# Substitutions in a minibinder against an Actinomycetes regulator

The target is a putative transcriptional regulator from Actinomycetes.

Target sequence: MRSRWRSTYSRYWVANSSTSRPSIGDRDAREADHLKIGVGDPVVRLRRLRSVDETPWLLVQTVLPAERFPTLSPTQLENASLYALLRRRFGVEPSGADRWISAVIPDRNDAELLELAPGKPVLAIESVAWDADGVPFELYHALHRSEESRFYVGIR

Starting binder sequence: VSISLRRDPNGDVSAYAEADFEDDDGNETDMTLELVLDKDGDITIENLEVNSDGDSDRAIKDLILAAILAATDWKYDLQ

Here is the predicted structure of the unmutated complex.
Amino acid sequence: MRSRWRSTYSRYWVANSSTSRPSIGDRDAREADHLKIGVGDPVVRLRRLRSVDETPWLLVQTVLPAERFPTLSPTQLENASLYALLRRRFGVEPSGADRWISAVIPDRNDAELLELAPGKPVLAIESVAWDADGVPFELYHALHRSEESRFYVGIR
Amino acid sequence: VSISLRRDPNGDVSAYAEADFEDDDGNETDMTLELVLDKDGDITIENLEVNSDGDSDRAIKDLILAAILAATDWKYDLQ
């Protein structure tokens, strides 16, 4: 039986990595709590735009603890899977994730990247993933374009 | 809506989803859903429990779609 979910890699881009500054906001405290790190500890921030048939469908921001991933750079992710890189270079064995889904109206810059008219809502996915030792390694925020998707559900 | 995902040893992704809410009339709804996304991309619902004082059809659909979205998005990253 065939999956109706299809993804074609048409375009990537990767945001520059950064180190957190001591200037503390609610966002930084929430990130530190999810990643089980200290507030103000350095992180790597990545942004990626994923497309199917040259139509963007997913705008992703990923936050990783910088101390665990000291040699990670955006150029390593051109045409490459983040999880494959983390597994191969850093020994990350993803074990599970908790996810939260809501509807949001993206700001104008994000709507432009997703090629959406202003005011169109999208699905927001927030996620924390952890490795086989139960240690969080990724905070993930994605805007999913709410296009018609086809999928098959088998009920047993 | 919260969804907990686990990577099975055979490469499947198992999802456990739950929602607890109260509507404007005070009707309470509790739902749990278990599904599996296999390596071929096929989705199977293993369990669905709904305890609701009111009409829950839309909520059930939304929970299933949310769980499917969460699992398929993560499985793509695992590859």

All structures and binding outcomes here come from computational prediction, and none has been measured in the laboratory.

## L5->S and Y76->M

The starting binder has no reliable pose, so its L5 (first strand) and Y76 (helix) have no known partners. What does replacing them with serine and methionine do?

Predicted affinity decreases. The variant has no reliable pose either, so contacts cannot explain the difference. The starting design remains the baseline.

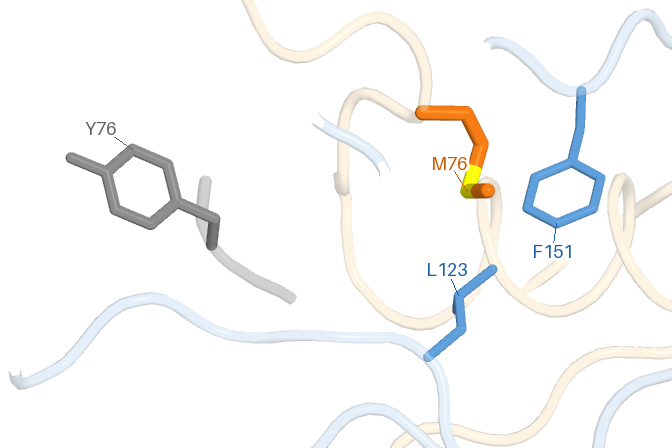
Y76->M near target L123 and F151, with the old binder overlaid on the new pose, the old side chain gray, the new one orange and target residues blue. Dashes in these pictures mark polar contacts in a single prediction; the text counts only contacts that most of the models share.

## W74->M

Binder W74, in the helix, also has no established contacts. Can a flexible methionine stand in for its rings?

The substitution is predicted to weaken binding and is dropped. The placement stays uncertain, though losing a broad aromatic surface is a plausible cause.

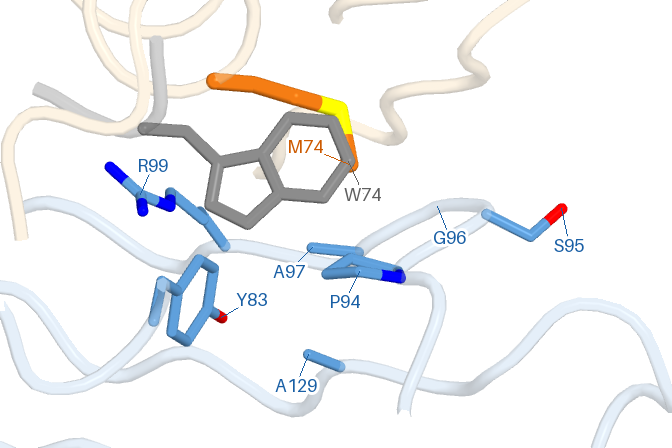
W74->M near target Y83, P94 through A97, R99 and A129.

## V1->M and I3->M

Binder V1 and I3 open the first strand, with no known partners. How do two methionines fare there?

Predicted affinity increases sharply, and this variant becomes the baseline. A credible pose appears: binder M1 and M3 form backbone hydrogen bonds with target I101 and R99, respectively, and M1 also packs against I101. Flexible, unbranched side chains may help the two strands pair, although neither substitution can be credited alone.

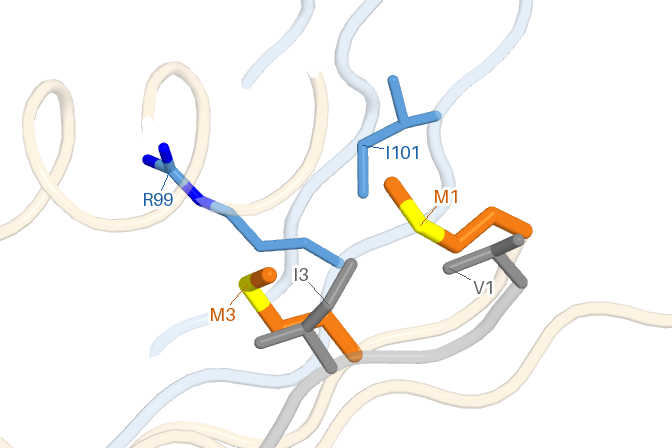
V1->M and I3->M with target R99 and I101.

## S2->K and I43->V

Binder S2 grazes target R99 and W100, while I43, in the fourth strand, has no lasting contact. What follows from lysine and valine?

The variant outperforms the baseline in silico and replaces it. Binder K2 lies against target D98 and W100, V43 brushes target S3 and W5, and binder Y76 stops packing on target R50. A long, positive side chain probably suits the neighboring acid and aromatic ring, but valine may contribute too.

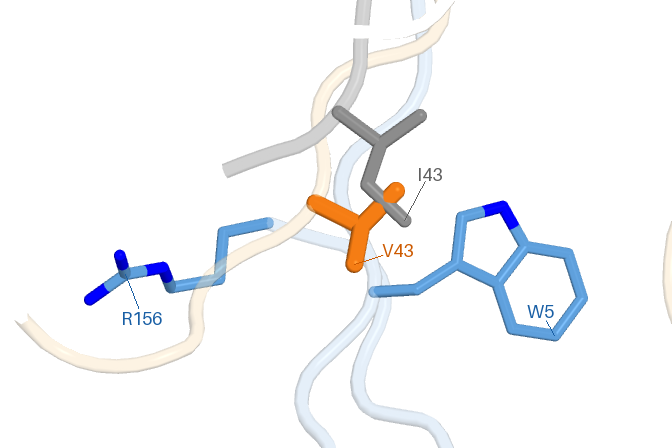
I43->V with target W5 and R156.

## V43->D and W74->V

Binder V43 only skims target S3 and W5. Binder W74 hydrogen-bonds to target Y83 and rests on Y83, G96, A97 and R99. How do aspartate and valine compare?

They come out far behind in the prediction and are discarded. No dependable pose remains. Valine lacks tryptophan's reach and hydrogen-bond donor, a likely cost, and a charge at position 43 could also disturb the binder's fold.

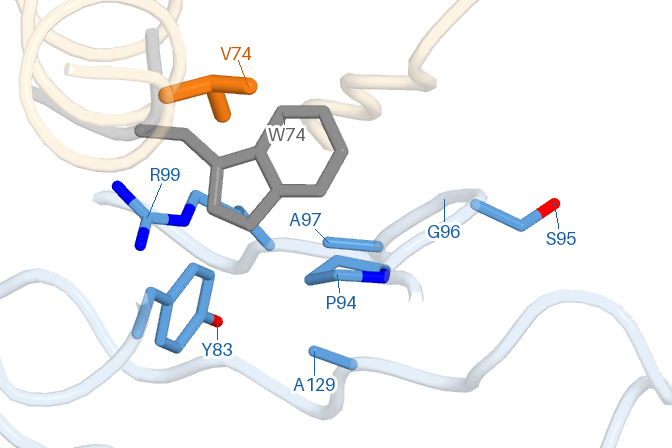
W74->V overlaid on the baseline pose, with target Y83, P94 through A97, R99 and A129.

## M1->W and W74->T

Binder M1 pairs with and packs against target I101, and W74 spans the patch between target Y83 and R99. What if position 1 becomes tryptophan and position 74 threonine?

Binding is predicted to weaken greatly, so the baseline stands. The binder again loses its defined placement. Threonine is probably too short to cover the patch, though the bulk of W1 may share the blame.

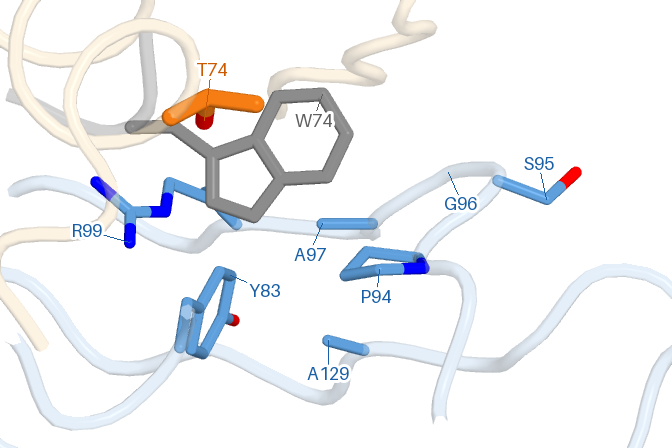
W74->T overlaid on the baseline pose, with target Y83, P94 through A97, R99 and A129.

## L69->I

Binder L69, in the helix, packs against target L123, H144 and S146. Does switching to its isomer matter?

Predicted affinity increases, and I69 is carried forward. The pose shifts, and isoleucine keeps those partners while reaching target F151. Since size and hydrophobicity are essentially unchanged, branching closer to the backbone probably fits this surface better.

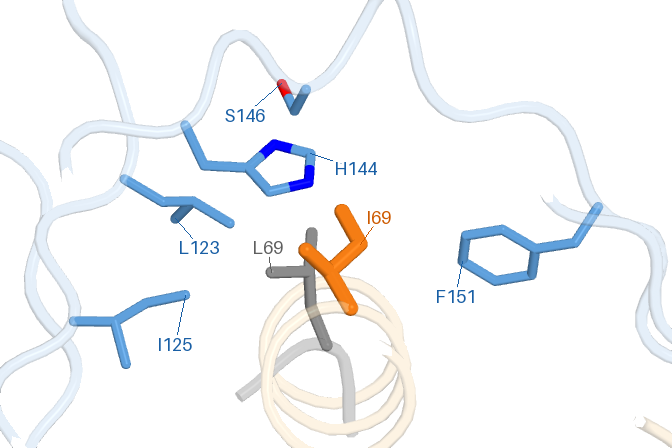
L69->I with target L123, I125, H144, S146 and F151.

## K2->E and I68->L

Binder K2 lies on target D98 and W100, and helix residue I68 on target F151. What is the effect of glutamate and leucine?

The pair underperforms in silico and is not kept. Binder L68 still meets F151, but E2 retains only W100, and binder A70 loses target I125. Repulsion between E2 and target D98 is a reasonable explanation, although the charge reversal is not tested alone.

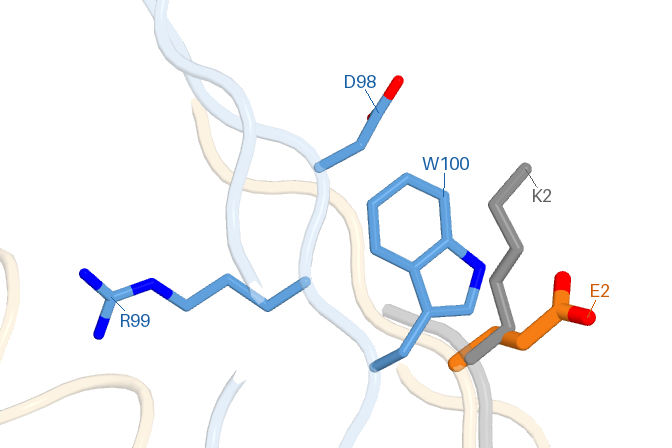
K2->E with target D98, R99 and W100.

## M3->R and R7->I

Binder M3 pairs through its backbone with target R99. Binder R7 pairs with and packs on target S95, and hydrogen-bonds to the backbone of P94. How does the strand respond to arginine at 3 and isoleucine at 7?

Predicted affinity falls steeply, leaving the baseline in place. The variant has no trustworthy pose. The new arginine may be repelled by target R99, and isoleucine cannot make polar side-chain bonds, but these effects are not separated.

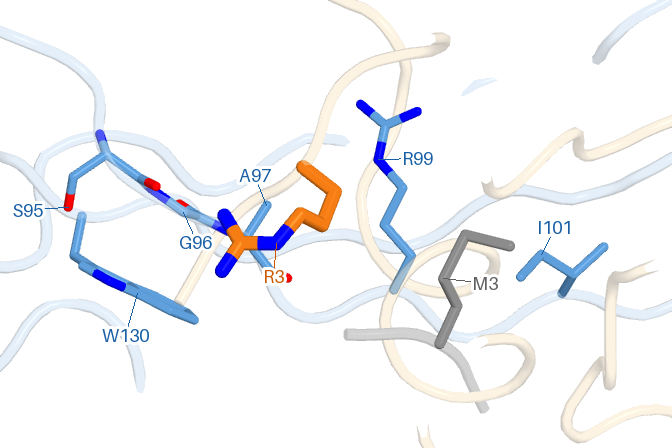
M3->R overlaid on the baseline pose, with target S95 through A97, R99, I101 and W130.

## S4->T, Y76->D and D77->Q

Binder S4 hydrogen-bonds to target D98. In the helix, Y76 now packs on and hydrogen-bonds to target R50, while D77 forms a salt bridge with R50 and touches target Y83. What do threonine, aspartate and glutamine bring?

Together they are predicted to strengthen binding, and they enter the baseline. Binder T4 keeps the D98 bond, D76 has no stable partner, and Q77 packs on target Y83 and Y140. Elsewhere, binder K2 gains a salt bridge with D98, and I69 loses target F151.

Threonine's preference for strands and glutamine's longer reach may outweigh the lost R50 contacts, though no single substitution is isolated.

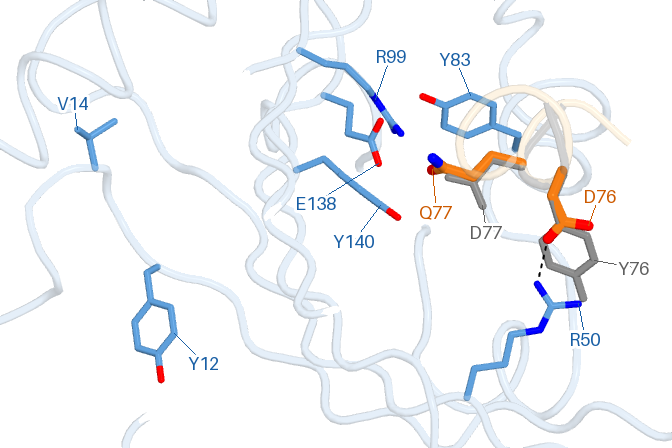
Y76->D and D77->Q with target Y12, V14, R50, Y83, R99, E138 and Y140.

## R7->L and A70->S

Binder R7 now adds a salt bridge with target E93 to its P94 and S95 contacts. Helix residue A70 packs on target I101 and I125, and its backbone bonds to R99. How do leucine and serine perform?

Predicted affinity is essentially unchanged, and neither is adopted. Binder L7 keeps only the S95 pairing and packing. Binder S70 adds a hydrogen bond to R99 and M3 reaches I101, but both S70 and binder D73 lose I125. These gains and losses may cancel.

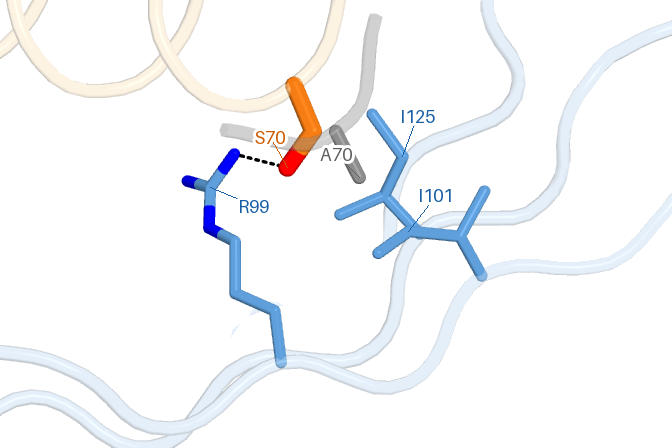
A70->S with target R99, I101 and I125.

## R6->F, I68->E and W74->M

Binder R6 lightly touches target S95, G96 and W130, I68 now sits on target V153, and W74 covers Y83, S95 through A97, and R99. What happens with phenylalanine, glutamate and methionine?

The variant comes out far behind in the prediction and is set aside. In a shifted pose, binder M74 keeps only A97 and R99, F6 grazes S95 and G96, and E68 leaves V153 and just brushes the target's M1. Binder R7 loses its P94 bond, and new contacts with target E148, I155 and R156 do not compensate. Losing the tryptophan and putting a charge at a hydrophobic contact could both contribute.

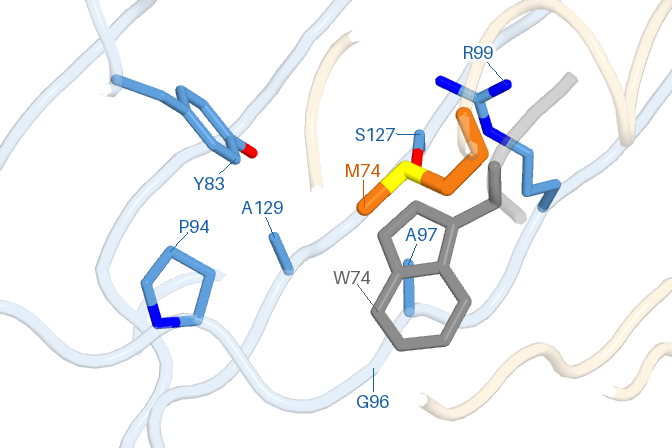
W74->M with target Y83, P94, G96, A97, R99, S127 and A129.

## R7->L and L65->T

Binder R7 engages target E93, P94 and S95, whereas helix residue L65 has no regular partner. What comes of leucine and threonine here?

The variant ties with the baseline in silico and is not retained. Binder L7 again holds only S95, T65 grazes target F151, and binder W74 loses packing on target Y83 and S95. Arginine's polar bonds appear dispensable while the backbone pairing survives. That casts more suspicion on M3->R in the earlier pair, although isoleucine at 7 need not behave like leucine.

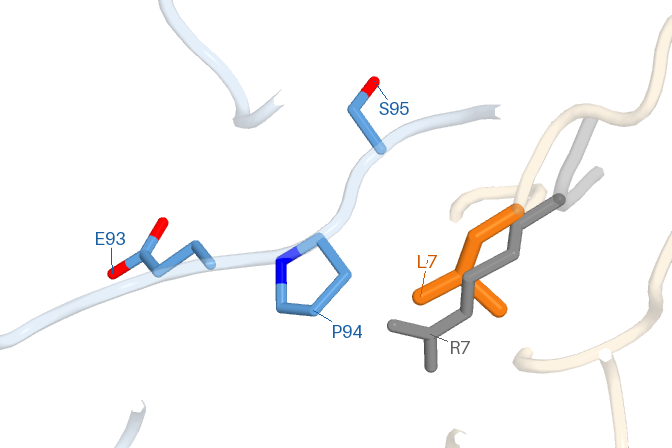
R7->L with target E93, P94 and S95.

## L5->V and L65->T

Binder L5 pairs through its backbone with target A97 and packs on R99, while L65 makes no persistent contact. Do valine and threonine change the outcome?

Predicted binding holds about level, and the baseline stays. Binder V5 keeps leucine's contacts and adds packing on A97, while T65 has no partner. The bridge from binder K2 to target D98 disappears, as do the contacts of binder W74 with target Y83. Valine suits strands, which may offset these losses.

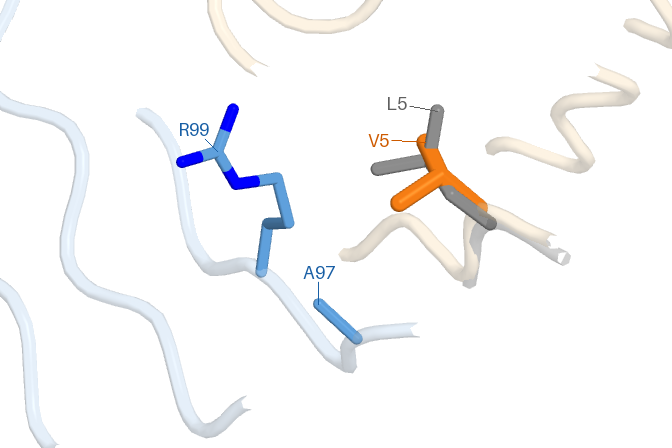
L5->V with target A97 and R99.

## A66->L and I69->T

In the binder's helix, A66 touches target L123, and I69 touches L123, H144 and S146. What results from enlarging the first to leucine and turning the second into polar threonine?

Predicted affinity decreases, and both are left behind. The pose shifts: binder L66 adds target I101 and F151, and binder F21 meets target Y152, but T69 loses S146. Binder K2 gives up its salt bridge, A70 loses target I125, and W74 no longer packs on target Y83. Leucine may nudge the helix aside, or threonine may cover its patch less well.

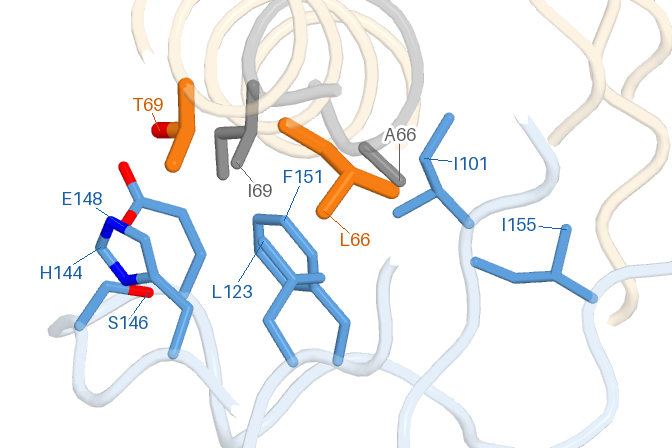
A66->L and I69->T with target I101, L123, H144, S146, E148, F151 and I155.

## D42->E and A70->S

Binder D42, in the fourth strand, has no sustained contact, and A70 sits against target R99, I101 and I125. How does the binder fare with glutamate and serine?

The prediction shows no clear difference, so the baseline is kept. Binder E42 finds no partner. Serine repeats its earlier trade: S70 bonds to R99 and binder M3 gains I101, while S70 and binder D73 lose I125. A hydroxyl here seems tolerated without being an advantage.

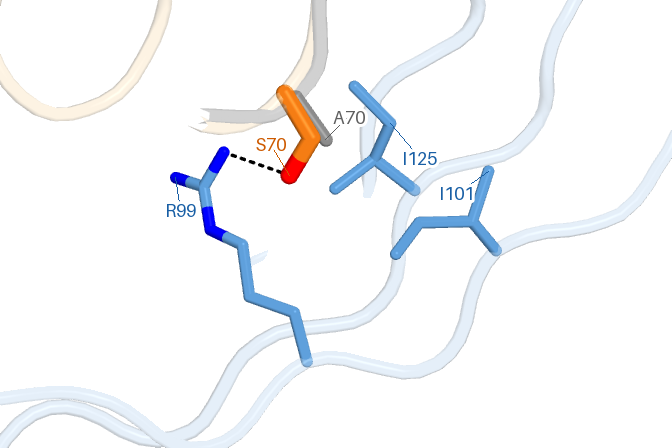
A70->S with target R99, I101 and I125, the old binder overlaid on the new pose.

## L5->V and D42->E

Binder L5 contacts target A97 and R99, and D42 has no steady partner. What do valine and glutamate do together?

Predicted affinity stays about the same, and the pair is not adopted. Binder V5 again adds packing on A97, E42 forms a salt bridge with target R4, and binder T4 reaches target W130, but binder W74 loses target Y83. The new bridge may be worth little, as it is missing from the other E42 variant, which also ties.

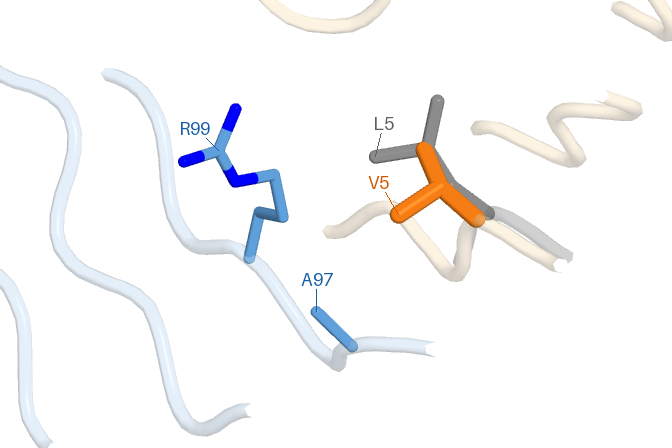
L5->V with target A97 and R99.

## What this target wants from a binder

The best design carries V1->M, S2->K, I3->M, S4->T, I43->V, L69->I, Y76->D and D77->Q. It has a confidently modelled interface and far outperforms the start in silico.

Final binder sequence: MKMTLRRDPNGDVSAYAEADFEDDDGNETDMTLELVLDKDGDVTIENLEVNSDGDSDRAIKDLILAAIIAATDWKDQLQ

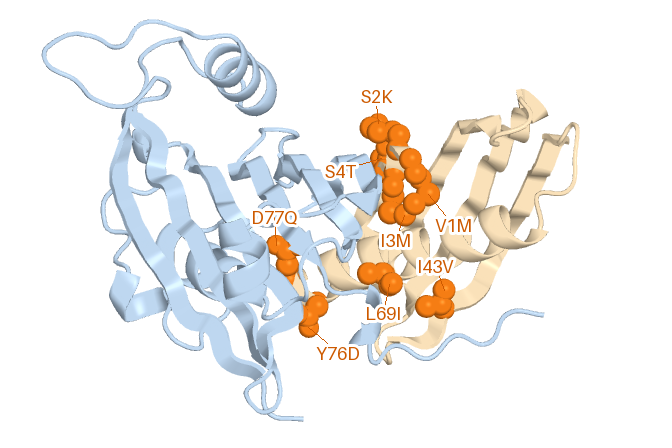
The final complex, with the target pale blue, the binder pale orange and side chains that differ from the start as orange spheres.

The predictions favor a first strand whose positions 1, 3, 5 and 7 pair through the backbone with target I101, R99, A97 and S95. Methionines suit 1 and 3, leucine or valine suits 5, and arginine or leucine suits 7. Beside target D98, they favor lysine at binder position 2 and a hydroxyl at 4.

In the helix, they favor tryptophan at 74, covering the target's Y83 to R99 patch; every variant replacing it comes out behind. They also favor isoleucine at 69 against target L123, H144 and S146, a hydrophobic residue at 68, and small residues at 66 and 70. Binder D73 bonds to target R99 and Y140, Q77 and L78 pack on target Y83, and Q79 bonds to target S81, though 73, 78 and 79 are never varied.

The predictions lean against acids at binder positions 2, 43 and 68, tryptophan at 1, arginine at 3, and leucine at 66 with threonine at 69, although each is seen only in combination. Extra contacts alone do not ensure higher predicted affinity.